Binder design against Gp10

The target is Gp10, with the sequence: MSALVVRNAIGSVGAAKGYAGAAATGAKSPYYVVSRVSGARDMAIGGATGGKSGVYQIDAYASTYTDADALADRVIERAYAAEQFSVGGVNDLPDDYSSDSGDFRVSLEISVEF

The starting minibinder is: SFPFSVSDLKDPEKFGDVIYRVIDRYEKGGPKGTGMSKADARIIEDHLAQAAYDDAIYERIARSAAKKMGLPPNANPDVVLGRAQQALNDIADQ

Backbone model:
Amino acid sequence: MSALVVRNAIGSVGAAKGYAGAAATGAKSPYYVVSRVSGARDMAIGGATGGKSGVYQIDAYASTYTDADALADRVIERAYAAEQFSVGGVNDLPDDYSSDSGDFRVSLEISVEF
Amino acid sequence: SFPFSVSDLKDPEKFGDVIYRVIDRYEKGGPKGTGMSKADARIIEDHLAQAAYDDAIYERIARSAAKKMGLPPNANPDVVLGRAQQALNDIADQ
């Protein structure tokens, strides 16, 4: 399943737009990006007849760490509420800060079953 | 106006042509510069959302669009089609 399916199920979070794969050129924080993790499309562990599964990375960007963390939490809440798939787990990934953009990035990995 | 037919959206190669035109017009003139109605944006968006469930069809649409955009044919489908999805969202929300 493409990251666009996951992005579409979450939608915009307040002022934060969602992107699949990469943010638009010139995107201003806050925003988030959903990316498929390498090899995730072949992870049909949950059952051959029950559907597909996938692993996706969510990167939440904001001008403060607190806002990036809050955005990541809201994105996860919407993923759990989605009808298109079930979230099996969420793992933290390393966070980042860019002095060039002034943005913090909070990153999570989610596993989903379609 | 933004000319297209629903039958174009059923052929991945033609859908890619539609996607390219959405991106091209949107990036040059914004949502209003596309000439697309909200209703037509929702039709294209719904078909794109449906195609996103089928990796083979999704990749074919993206490859067709990427070729017209001058990108490598192996460009990430989510990056290519995500640009279109955001443009369609903006048109539908205008």

All structures and outcomes here are computed rather than measured, and come from assessing the interface of predicted complexes.

The first candidate makes the edit Gln85→Asn in binder helix 5, where glutamine rests against target Leu4 and Asn8. Scoring places its predicted binding above that of the starting design, and it becomes the reference, the design on which further edits are made. Asparagine keeps the Leu4 contact and hydrogen-bonds to Asn8. The shorter side chain may hold its amide in a better position.

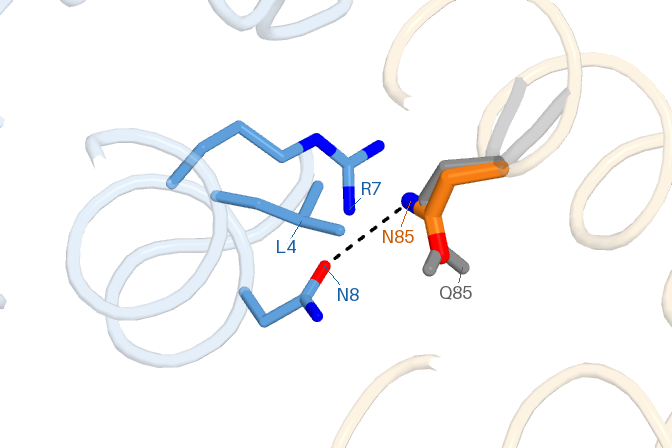
Gln85→Asn, with the old side chain in gray, the new one in orange, and target Leu4, Arg7 and Asn8 in blue. Dashes in these pictures mark polar contacts in a single prediction; the text follows the consensus of the predictions, so the two can differ.

Ala52→Met changes a helix 3 residue that touches target Leu4 and hydrogen-bonds through its backbone to target Ser2. The model suggests higher affinity, and the edit is kept. Methionine bonds backbone to backbone with Ser2 and reaches target Val5 as well as Leu4. The longer nonpolar side chain apparently outweighs the packing lost elsewhere, of binder Leu48 and Tyr58 on Leu4 and binder Asp78 on Ser2.

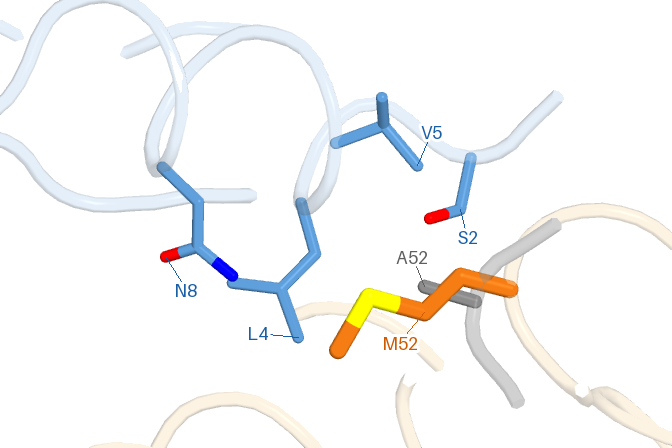
Ala52→Met beside target Ser2, Leu4, Val5 and Asn8.

Leu81→Lys replaces a helix 5 residue that only grazes target Leu4. With this edit, the predicted complex weakens greatly, and the reference stands. The binder can no longer be placed with confidence, perhaps because a charge is costly so near the nonpolar Leu4.

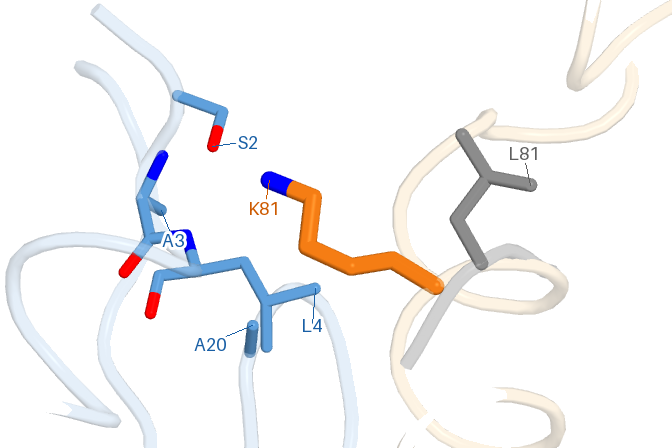
Leu81→Lys, laid onto the earlier design's pose, with target Ser2, Ala3, Leu4 and Ala20.

Val79→Phe alters the helix 5 residue lying against target Gly21 and Ala22. Scoring puts this candidate far below the reference, so valine stays. No reliable binding arrangement emerges. These small loop residues probably bring the target's backbone close, leaving little room for a ring.

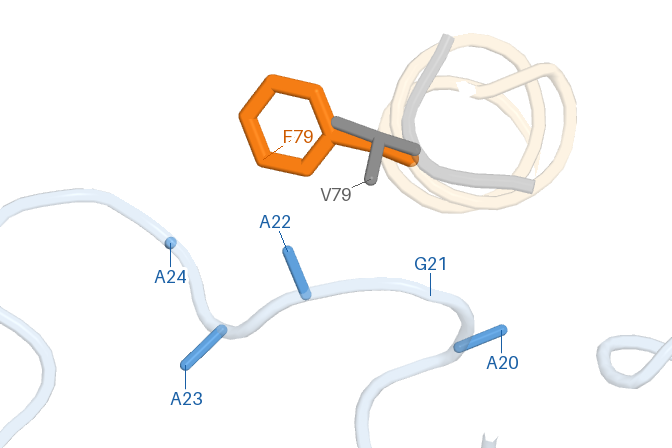
Val79→Phe beside target residues Ala20 through Ala24.

Tyr53→Ile changes a helix 3 residue in contact with target Met1 and Val5. The model suggests much lower affinity, and the edit is dropped. Isoleucine keeps Met1 and gains a backbone hydrogen bond to target Lys52, while binder Asp78 picks up target Ala3. However, its Val5 contact goes, as does the backbone bond between binder Met52 and target Ser2. Tyrosine's reach may help seat the target's N-terminus.

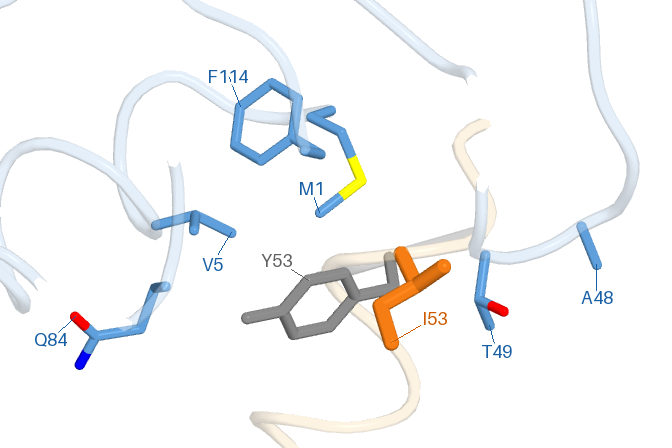
Tyr53→Ile with target residues including Met1, Val5, Gln84 and Phe114.

Tyr58→Ser, in helix 4, replaces a ring that leans on target Ser2. The edit leaves the modelled complex far weaker, and it is set aside. With no dependable pose to inspect, one can only infer that serine is too small to fill the ring's space.

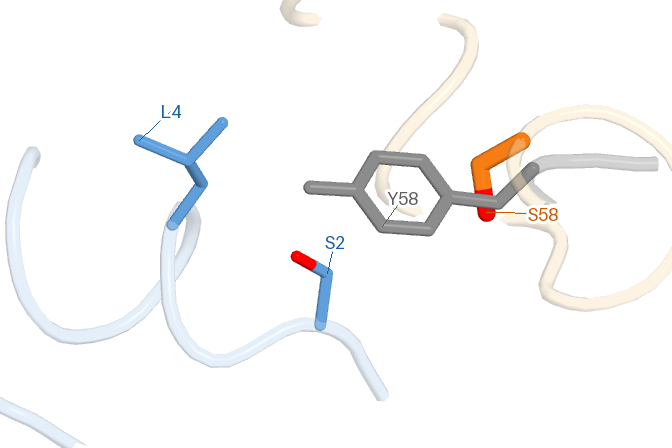
Tyr58→Ser beside target Ser2 and Leu4.

Asn76→Val changes a binder loop residue that just brushes target Gly21. Scoring ranks it far below the reference, which is retained. The model finds no convincing placement. So faint an original contact does not explain the loss, though asparagine may help shape the loop leading into helix 5.

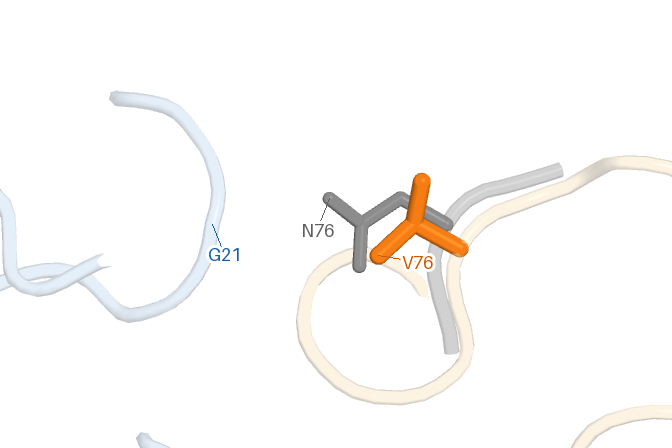
Asn76→Val near target Gly21.

Asp40→Asn removes a charge from a helix 3 position with no lasting target contact. The model suggests that affinity stays about where it was, and the edit is not carried forward. Asparagine makes no steady contact either, which probably explains the indifference.

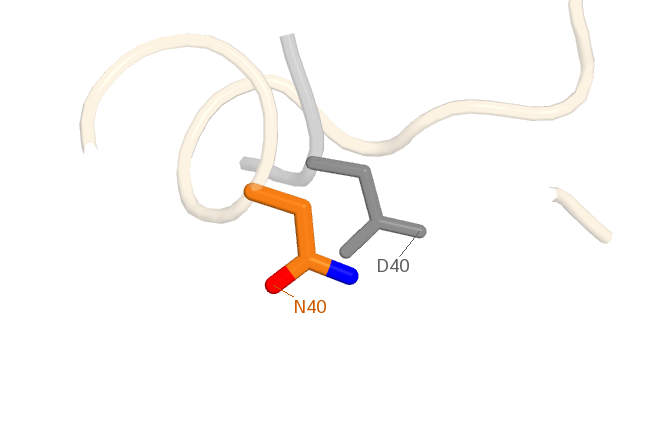
Asp40→Asn, with no target residue close enough to draw.

Asn76→Ser puts a small polar residue at the loop position bordering target Gly21. Owing to this edit, the predicted complex weakens sharply, so asparagine remains. The binding geometry is again uncertain. Polarity alone seems insufficient, and the loop may depend on asparagine's particular hydrogen bonding or backbone preferences.

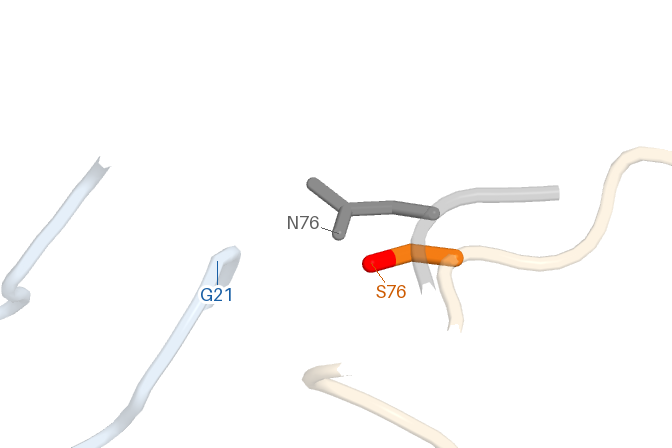
Asn76→Ser near target Gly21.

Val79→Asp introduces an acid where valine meets target Gly21 and Ala22. Scoring places the candidate far below the reference, and it is discarded. No trustworthy pose results. A carboxylate here would probably shed water without finding a compensating charge on that loop.

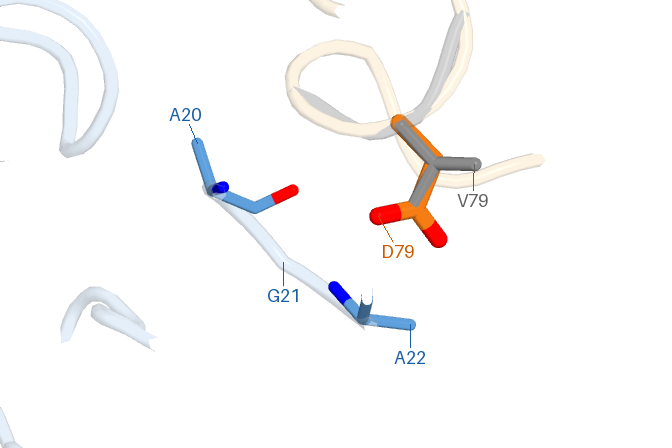
Val79→Asp, laid onto the earlier design's pose, with target Ala20, Gly21 and Ala22.

Asn85→Gln restores the starting residue where asparagine touches target Leu4 and hydrogen-bonds to target Asn8. The model suggests lower affinity, so Asn85 is kept. Glutamine makes both contacts here too, so the Asn8 bond alone cannot explain the preference. Binder Asp78 gains contact with target Ala3, but binder Met52 loses its backbone bond to target Ser2, hinting that the extra length shifts the fit.

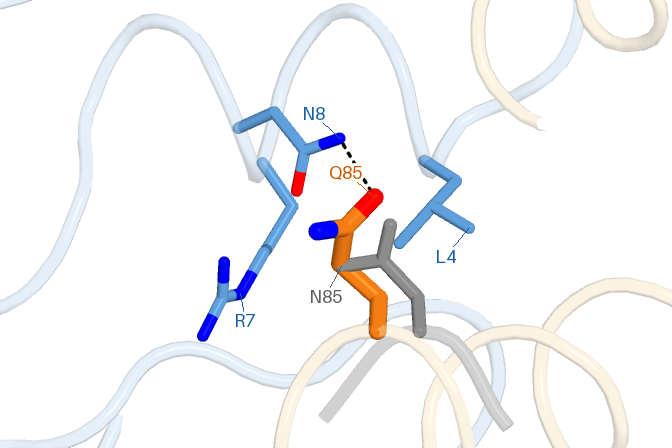
Asn85→Gln beside target Leu4, Arg7 and Asn8.

Tyr58→Phe removes the hydroxyl from the ring touching target Ser2. Owing to this edit, the predicted complex strengthens, and the candidate becomes the reference. Phenylalanine contacts both Ser2 and target Leu4. Binder Met52 now packs against Ser2, binder Asp78 hydrogen-bonds to it, and binder Gln86 hydrogen-bonds to target Arg7, although binder Asn85 leaves Leu4. A wholly nonpolar ring probably settles better beside that leucine.

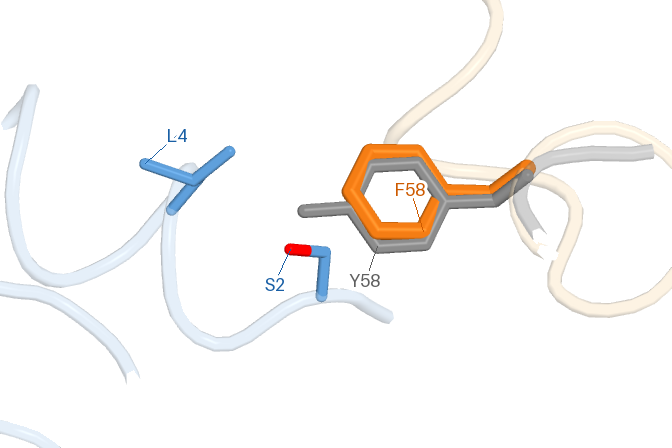
Tyr58→Phe beside target Ser2 and Leu4.

Phe58→His exchanges the ring lying on target Ser2 and Leu4 for a smaller, polar one. Scoring puts it far below the reference, and phenylalanine stays. The model cannot settle on a bound arrangement, suggesting that aromatic character is not enough without size and a nonpolar face.

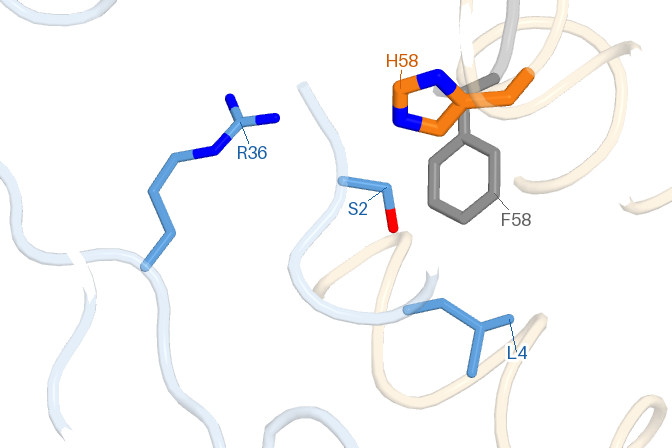
Phe58→His with target Ser2, Leu4 and Arg36.

Val79→Ala trims the side chain facing target Gly21 and Ala22. The model suggests reduced affinity, and the reference is unchanged. Alanine forms a backbone-to-backbone hydrogen bond with target Ala20, and binder Asp78 bonds to the backbone of target Ala3. These apparently do not repay the loss of valine's packing and of the bond from binder Gln86 to target Arg7.

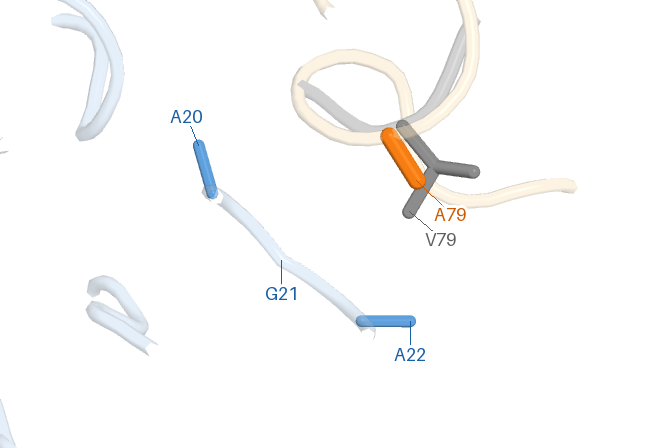
Val79→Ala beside target Ala20, Gly21 and Ala22.

Phe58→Leu puts an aliphatic side chain where the ring meets target Ser2 and Leu4. With this edit, the computed complex becomes much weaker, and the candidate is dropped. Its placement is unresolved. Hydrophobicity alone seems unable to replace a broad, flat ring.

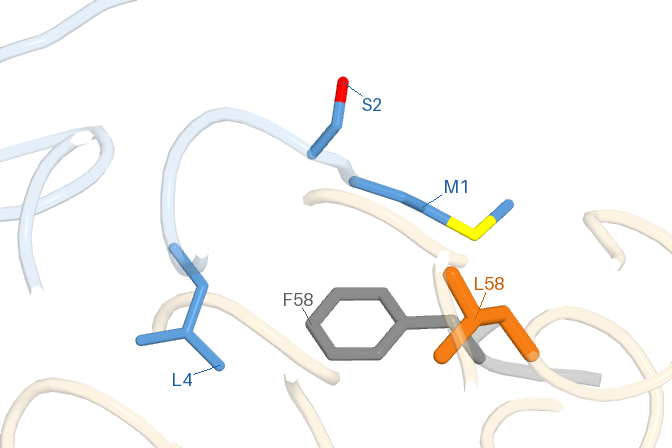
Phe58→Leu with target Met1, Ser2 and Leu4.

Met52→Gln replaces the residue that spans target Ser2, Leu4 and Val5 and bonds to the Ser2 backbone. Scoring ranks it far below the reference, so methionine is retained. No credible pose is found. Since the two are similar in length, the likely cause is a polar amide against a largely nonpolar patch.

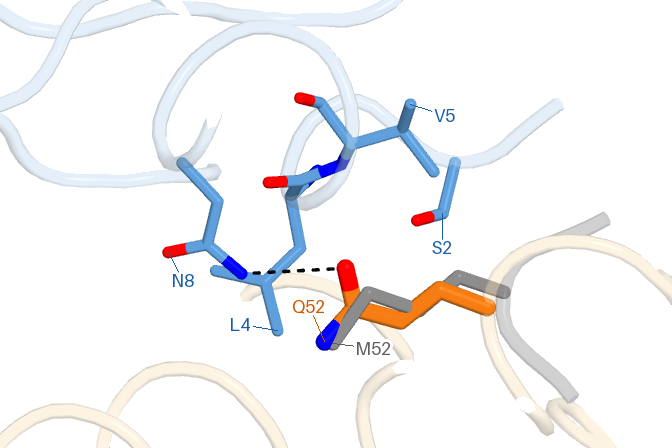
Met52→Gln beside target Ser2, Leu4, Val5 and Asn8.

Val79→Ile adds a carbon to the side chain resting on target Gly21 and Ala22. The model suggests lower affinity, and valine is kept. Isoleucine touches the same residues, but binder Gln86 loses its hydrogen bond to target Arg7. The added bulk may nudge helix 5 out of position.

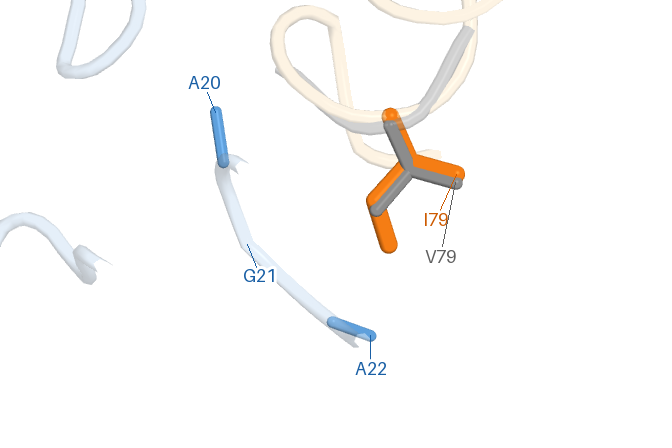
Val79→Ile beside target Ala20, Gly21 and Ala22.

The best design overall carries Ala52→Met, Tyr58→Phe and Gln85→Asn. It ranks far above the start in predicted binding, and its interface is modelled with confidence.

Its sequence is: SFPFSVSDLKDPEKFGDVIYRVIDRYEKGGPKGTGMSKADARIIEDHLAQAMYDDAIFERIARSAAKKMGLPPNANPDVVLGRANQALNDIADQ

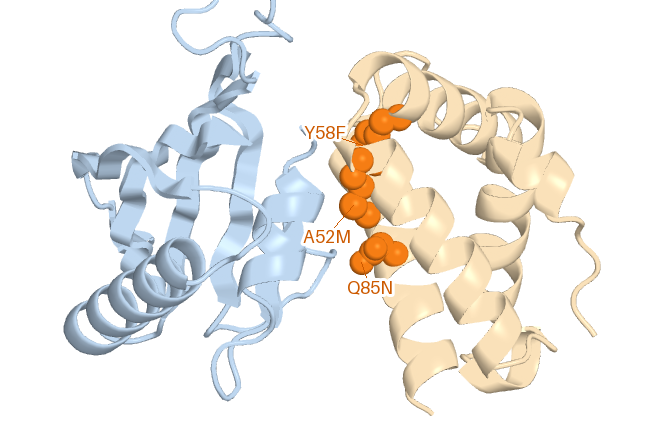
The whole final complex, with the target in pale blue, the binder in pale orange, and side chains that differ from the start as orange spheres.

The predictions favor a binder that covers Gp10's N-terminus with large, mostly nonpolar side chains. Binder Met52 lies across target Ser2, Leu4 and Val5 and bonds to the Ser2 backbone, binder Tyr53 reaches target Met1 and Val5, and binder Phe58 presents a flat ring to Ser2 and Leu4. Against the target loop at Gly21 and Ala22, binder position 79 does best with valine, ahead of both smaller and larger side chains.

Around this core, the predictions favor a short amide at binder position 85, bonded to target Asn8. The best design also pairs binder Asp55 with target Arg36 and the Met1 backbone, binder Asp78 with target Ser2 and Ala20, and binder Gln86 with target Arg7, though no edit tests these residues directly. The predictions argue against a charge at binder position 79 or 81, glutamine at 52, isoleucine at 53, and giving up the six-membered ring at 58. They also favor keeping binder Asn76 and Leu81, which hardly touch the target yet tolerate none of the replacements tried.